The target is a DNA-binding transcriptional regulator of the MarR family, from Paenibacillaceae. The site is a mostly helical surface with a short loop, where exposed hydrophobic side chains lie among charged ones.

Target sequence: MTDSSSYDLQRSVGFMLGTAYRKASALFQSRLKRFDITPEQWSILYQVDLADGLIQKEIAERAGKDRPTTTRILDHLERKELVARRTDKRDRRSFQVGITDKGRNLIRETLPIEIKSNEDVRSCMSEEEYETLMRLLIRIDHYTKDILERE

The starting design, a 71-residue minibinder: MSQEFKKILKKLEGRIARAIASNSYDAIAKEEERAAKELREKASSLSDEEIYAFYLAYKKVDTALRKLEQQ

A model of the two together, with the target as the first chain:
Amino acid sequence: MTDSSSYDLQRSVGFMLGTAYRKASALFQSRLKRFDITPEQWSILYQVDLADGLIQKEIAERAGKDRPTTTRILDHLERKELVARRTDKRDRRSFQVGITDKGRNLIRETLPIEIKSNEDVRSCMSEEEYETLMRLLIRIDHYTKDILERE
Amino acid sequence: MSQEFKKILKKLEGRIARAIASNSYDAIAKEEERAAKELREKASSLSDEEIYAFYLAYKKVDTALRKLEQQ
Repeated sequence: MTDSSSYDLQRSVGFMLGTAYRKASALFQSRLKRFDITPEQWSILYQVDLADGLIQKEIAERAGKDRPTTTRILDHLERKELVARRTDKRDRRSFQVGITDKGRNLIRETLPIEIKSNEDVRSCMSEEEYETLMRLLIRIDHYTKDILERE
Repeated sequence: MSQEFKKILKKLEGRIARAIASNSYDAIAKEEERAAKELREKASSLSDEEIYAFYLAYKKVDTALRKLEQQ
């Protein structure tokens, strides 16, 4: 009988990636309390601000999120008047997403918070360790994508 | 904004303009990566206003990169 233990789970890549992400996200969330936006919503708003006129598919790709999740977040941001949708001239079945003045101001106030939150996390490692971590995360992303495409 | 930051921003804007003018995907992509790294490295020494000014310059190279990726 194969023995399973919490030791093996705690050493898995998936568990460790999830735990690290949730803790880093919680740090950022703790600094966003007065802005009424979650880290996941913020990441979508950031992509909209960064490159005006993206369609929902492009936003999802850039934010690293599935399309249903992205659509749900964009609906929420639109209800809060942080983004607005408009017809995509390239494809009438798609909507371009633009940031509003309210959304732009929120990014202006919160971007320094996000950057400093990431720097706090980064400060636990050397430059070399950070670059290695980034290479490994990119490798995991590409390799897993390749596996999913074969299935 | 400090005079030292204004020099940093002017250099950044010049590099971004040259990369965009090259119309080279590789040059634009490298500058996008370089600018993002520079903001991360300098953030602790910049005011919130200076961080946002740096970000606005960065958006120009990201916009140029997106346009090339759509072709």

All structures and outcomes here come from computation, so treat them as plausible predictions that no experiment has checked.

The starting binder works mainly through helix 3. Its D48, I51 and Y52 face the target helix carrying R108, P112 and K116, its Y55, K59 and D62 gather around target L50, and its R66 lies against target R62. Binder helix 2 adds contacts from K37, L39 and R40. Each round tests a substitution against the best design so far, which I call the reference.

Round 1 is T63N, in binder helix 3, and predicted binding is stronger. The threonine only grazes target L50, and the asparagine just brushes target L50 and A51. An amide could suit the exposed backbone where that target helix turns into a loop, but such light contacts do not really explain the gain. T63N joins the reference.

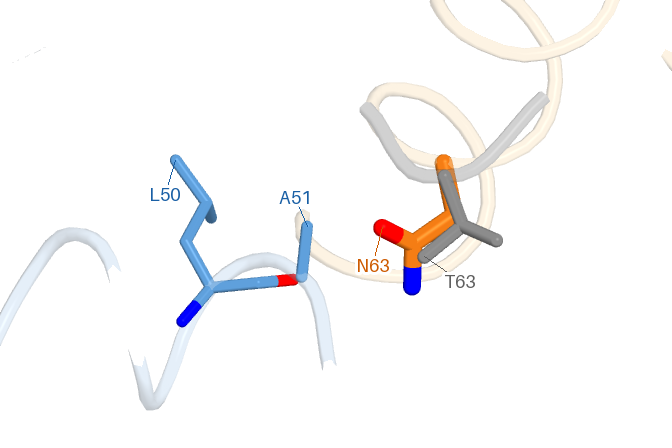
T63N, with the old side chain in gray, the new one in orange, and target L50 and A51 in blue. These views use one predicted model apiece and draw its polar contacts as dashes; the text follows the consensus of the predictions, so the two can differ.

Round 2 tries Y58L on the same helix, which weakens predicted binding. The tyrosine rests against target L50, whereas the leucine makes no lasting contact with the target. Leucine is hydrophobic too, but it probably lacks the ring's reach. Y58 stays.

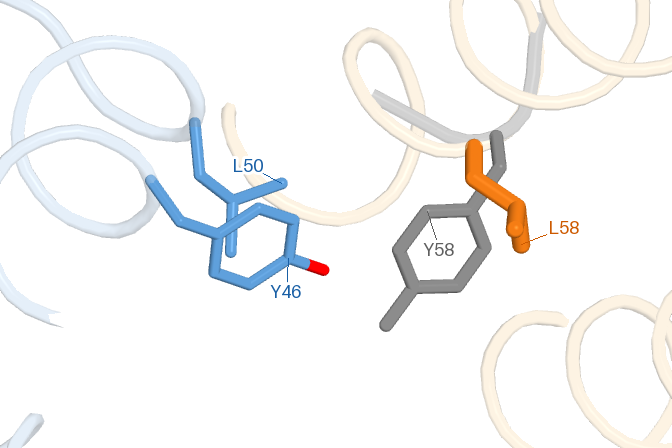
Y58L beside target Y46 and L50.

With K59E in round 3, predicted binding is far weaker. This helix 3 lysine forms a salt bridge with target D49, hydrogen bonds to that residue's backbone and lies against target L50. The glutamate variant cannot be placed reliably on the target. A likely cause is that a carboxylate cannot donate the hydrogen bond and would repel D49.

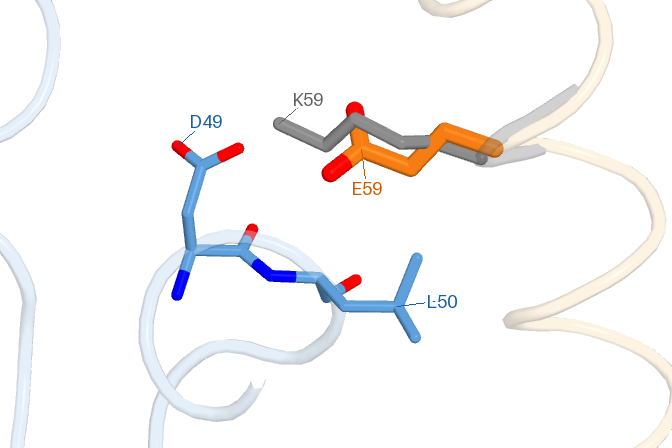
K59E laid onto the earlier design's pose, with target D49 and L50.

Round 4 puts a neutral residue there, K59N, and predicted binding is again much weaker, with no dependable binding mode. Asparagine is too short to copy the lysine's contacts with target D49 and L50, and it has no charge. Repulsion alone cannot account for both results, so the lysine's own interactions probably matter. The reference keeps K59.

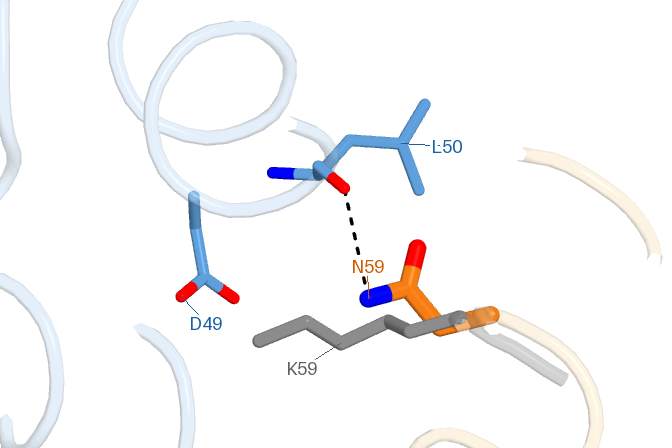
K59N near target D49 and L50.

In round 5, R66Q, toward the end of helix 3, gives weaker predicted binding. The arginine lies against target R62, bringing like charges together, and the glutamine replaces that arrangement with a hydrogen bond to R62. On paper that is a good trade, so the contacts leave the loss unexplained. Perhaps the larger arginine's packing outweighs the repulsion. R66 is retained.

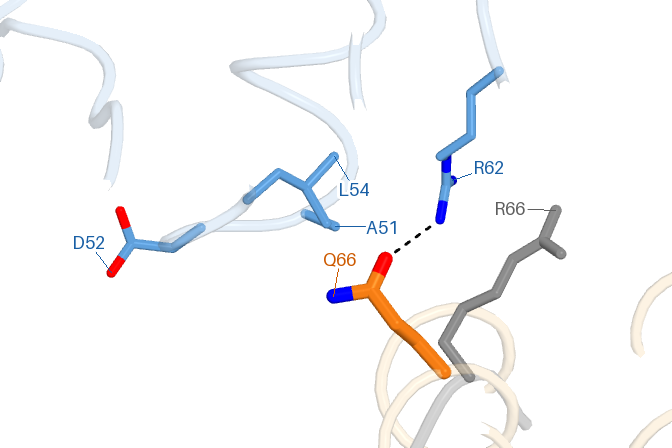
R66Q with target A51, D52, L54 and R62.

Round 6 moves to the start of helix 3 with D48F, and the model predicts far weaker binding. The aspartate sits on target P112 and forms a salt bridge with target K116. Phenylalanine touches P112 and neighboring I113 but gives up the charge pair. Binder N63 gains a hydrogen bond to the backbone of target L50, yet the new contacts apparently cannot replace the bridge, and D48 stays.

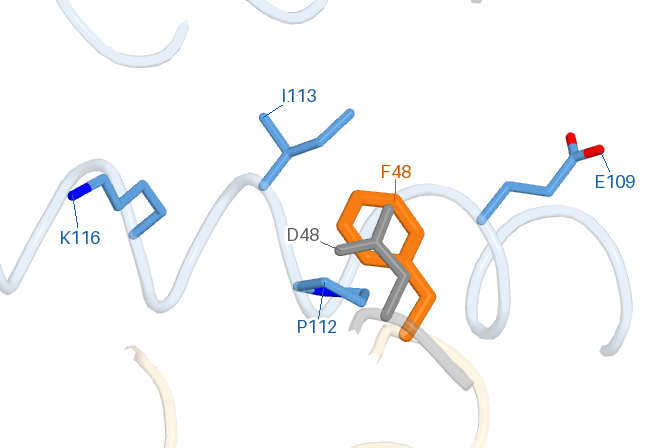
D48F among target E109, P112, I113 and K116.

Y52K, in round 7, makes predicted binding much weaker. The helix 3 tyrosine lies against target R108, and with lysine the model finds no convincing placement for the binder. An aromatic face is a good partner for arginine, so the substitution probably swaps useful packing for repulsion between positive charges. It is not kept.

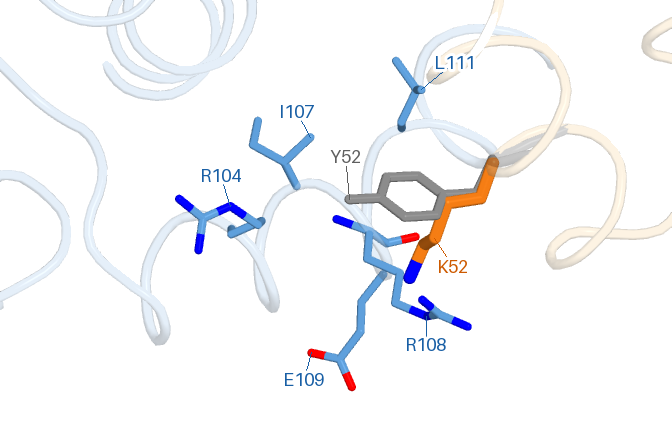
Y52K superimposed on the earlier design's pose, with target R104, I107, R108, E109 and L111.

Round 8 tests the neighboring position with I51Q, and predicted binding is far weaker. Isoleucine presses against the nonpolar ring of target P112, while the glutamine variant has no trustworthy docked structure. Presumably an amide is costly to bury on a surface that offers it little hydrogen bonding. The reference is unchanged.

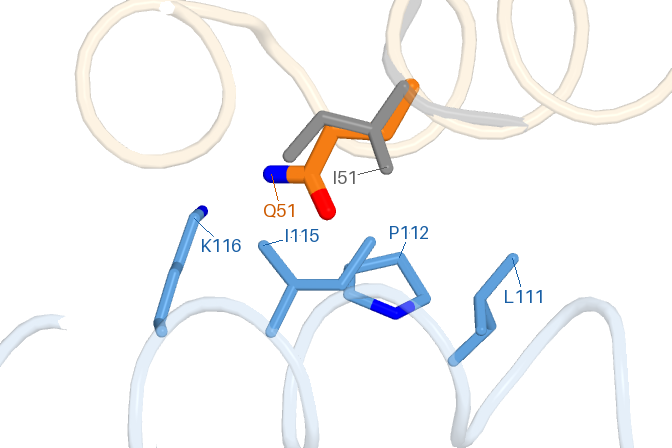
I51Q laid onto the earlier design's pose, with target L111, P112, I115 and K116.

Round 9 brings A43E, in binder helix 2, which sharply weakens predicted binding. The alanine only skims target I115 and K116, yet the glutamate variant cannot be positioned with confidence. Although pairing with K116 looks possible, there may be too little room for a larger, charged group next to I115. A light contact need not mean free space, and A43 remains.

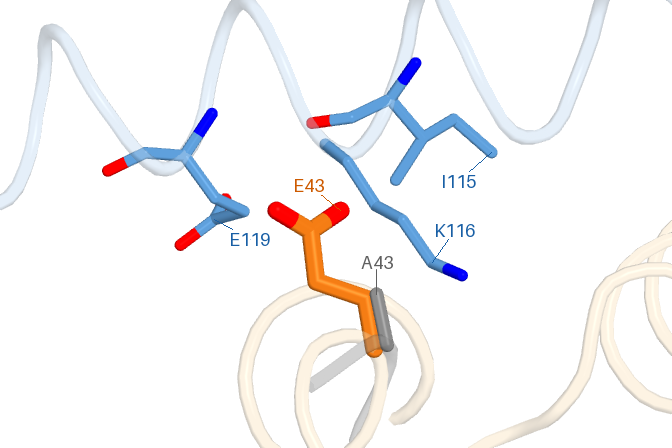
A43E overlaid on the earlier design's pose, with target I115, K116 and E119.

In round 10, R40Q on helix 2 leaves predicted binding about the same. In the current reference the arginine is only in glancing contact with target E119 and Y130, and glutamine is similarly loose against those residues and target N118 and R122. Elsewhere, binder K37 gains a salt bridge with target E131, and binder N63 a hydrogen bond to the backbone of target L50, with no net benefit. R40 is kept.

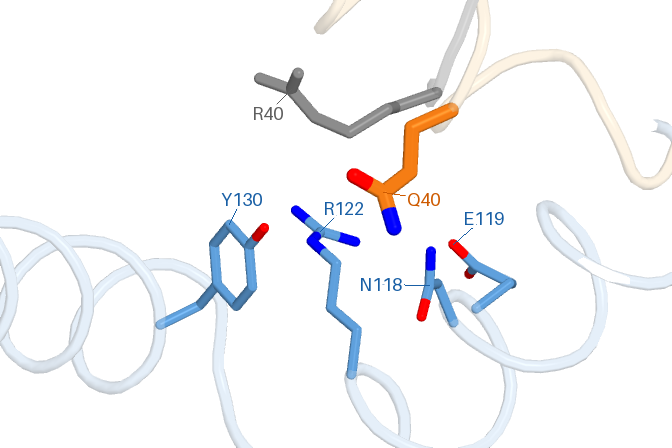
R40Q near target N118, E119, R122 and Y130.

Round 11 is Y55N, in the middle of helix 3, and binding is predicted to be far weaker. The tyrosine nestles among target Y46, L50 and L111 and hydrogen bonds to target D49. With asparagine, no reliable complex emerges. A small polar side chain would likely leave that hydrophobic patch unfilled, and the reference keeps Y55.

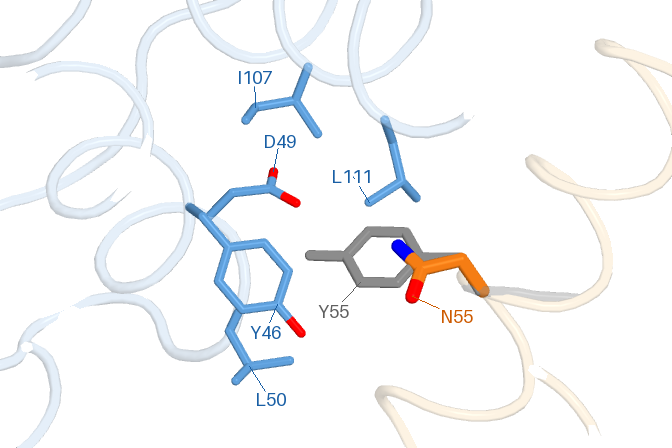
Y55N laid onto the earlier design's pose, with target Y46, D49, L50, I107 and L111.

D48M, in round 12, yields weaker predicted binding. Methionine keeps the contact with target P112 and reaches target E109, but the salt bridge to target K116 is gone. The loss is smaller than with phenylalanine, possibly because a flexible chain is easier to accommodate. D48 stays.

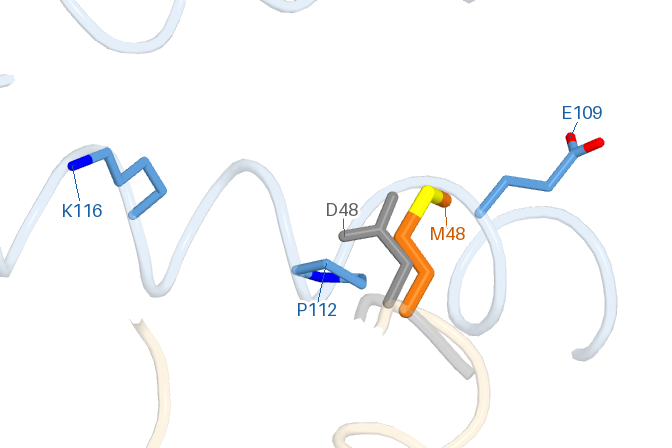
D48M with target E109, P112 and K116.

Round 13 tries D62H in helix 3, and predicted binding is far stronger. Both side chains rest on target L50, but histidine also hydrogen bonds to target R62. The neighbors adjust as well: binder N63 gains a hydrogen bond to the backbone of target L50, and binder R66 shifts its packing from target R62 to target A51. The ring plausibly suits a spot between a leucine and an arginine because it offers a flat face and a polar edge, though the nearby changes may share the credit. The reference now carries D62H/T63N.

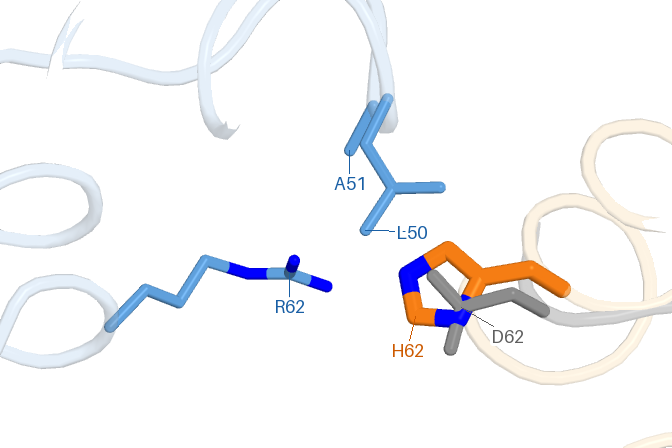
D62H beside target L50, A51 and R62.

Round 14 returns to binder position 55 with Y55T, giving much weaker predicted binding. In the new reference the tyrosine contacts target Y46, D49, L50 and L111 and hydrogen bonds to D49. Threonine retains only the L111 contact, probably because it is too short to span the patch or bring its hydroxyl to D49. It is set aside.

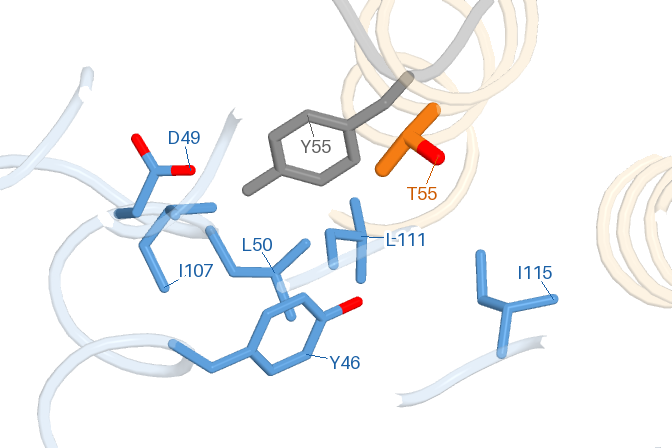
Y55T among target Y46, D49, L50, I107, L111 and I115.

With Y55R in round 15, predicted binding is also far weaker. The arginine looks well connected: it lies against target Y46 and L111, hydrogen bonds to the side chain and backbone of Y46, and forms a salt bridge with target D49, though it misses target L50. Binder I51 and N63 gain contacts with target L111 and D52 respectively, and binder R66 leaves target A51 for a salt bridge with target E58. Taken with the asparagine and threonine results, this suggests that polar contacts cannot stand in for the ring's fit. Y55 stays.

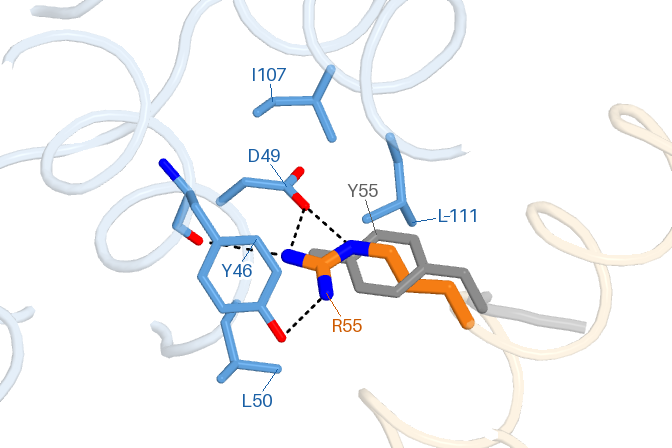
Y55R with target Y46, D49, L50, I107 and L111.

Round 16 makes N23G, in a binder loop, and predicted binding is essentially unchanged. Neither residue has a persistent contact with the target, and any added backbone freedom from glycine brings no evident benefit. It is not carried forward.

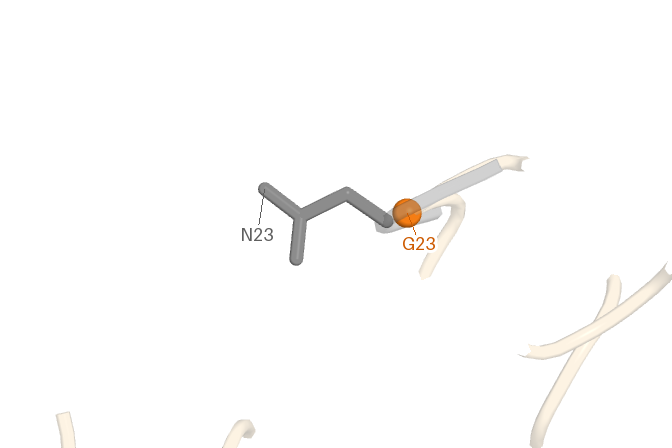
N23G, with no target residue close enough to be drawn.

F54Y, in round 17, leaves predicted binding about where it was. Although the position is on helix 3, neither ring engages the target steadily, so the added hydroxyl seems to have no partner there. The binder keeps F54.

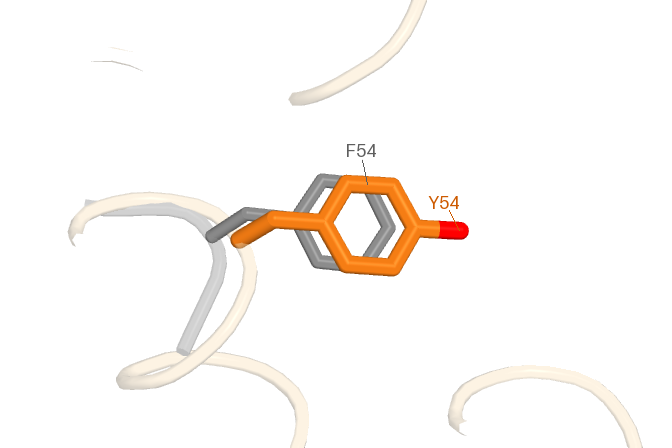
F54Y, with no target residue near enough to show.

Round 18 tests L39W in helix 2, with no appreciable change in predicted binding. Leucine sits against target I115, and tryptophan extends to target L111 as well. Binder I51 also picks up L111, while binder S44 touches and hydrogen bonds to target E119. There appears to be room for a larger residue, but the contacts do not explain why it brings no gain. L39 remains.

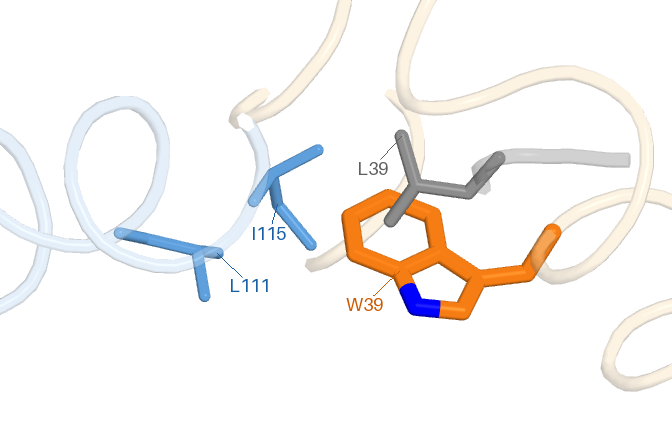
L39W against target L111 and I115.

In round 19, D48L results in weaker predicted binding. Leucine lies against target P112 and K116, the same partners the aspartate has, but cannot form the salt bridge. That missing charge pair is common to the phenylalanine, methionine and leucine variants, making it the likeliest shared cause. The substitution is dropped.

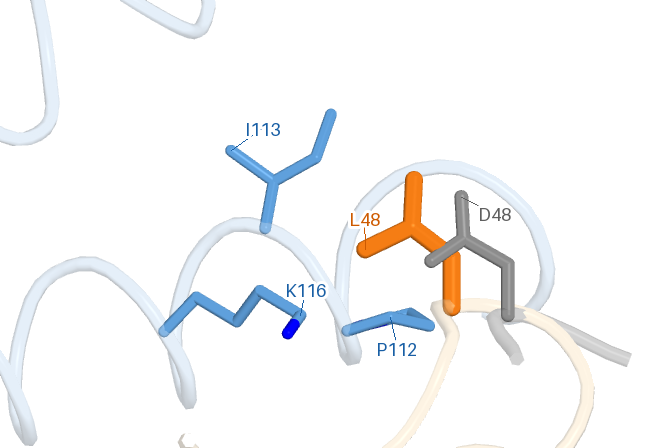
D48L near target P112, I113 and K116.

The best design overall is D62H/T63N, with a confidently modelled interface and far stronger predicted binding than the start.

Its sequence: MSQEFKKILKKLEGRIARAIASNSYDAIAKEEERAAKELREKASSLSDEEIYAFYLAYKKVHNALRKLEQQ

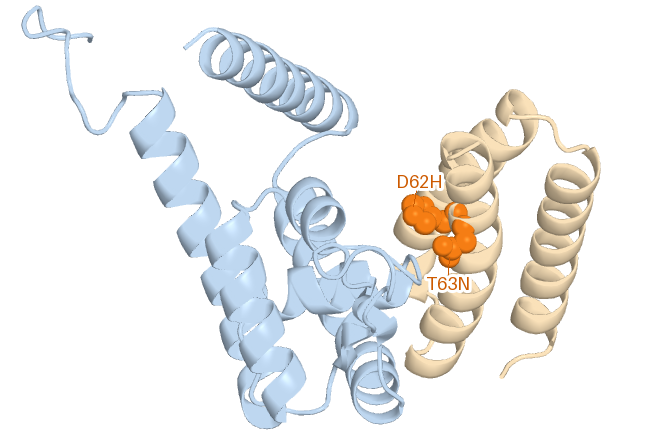
The whole final complex, with the target in pale blue, the binder in pale orange, and the side chains changed by D62H/T63N as orange spheres.

For this target, the predictions favor a helix that covers the hydrophobic surface from target L50 to L111 and P112 while pairing with the charges beside it. In the center they favor tyrosine at binder position 55, with its ring among target Y46, L50 and L111 and a hydrogen bond to target D49. Around it, the binder does best with hydrophobic I51 on target P112, aromatic Y52 on target R108 and aromatic Y58 on target L50. Salt bridges flank that center, from binder D48 to target K116 and from binder K59 to target D49.

Near the target loop, the predictions prefer side chains that can hydrogen bond: binder H62 to target R62, binder N63 to the backbone of target L50, and binder R66, which lies over target A51 and L54, to the backbone of target D52. On helix 2, leucine and tryptophan serve about equally at position 39, and the substitutions tried at binder positions 23, 40 and 54 make little difference.

The predictions argue against trading either flanking salt bridge for a neutral residue, reversing the charge at binder position 59, putting polar or charged residues at 51, 52 or 55, shortening the side chains at 58 or 66, and replacing the small A43 with glutamate. They favor side chains whose shape and chemistry match the local surface, and extra contacts alone are no assurance of stronger predicted binding.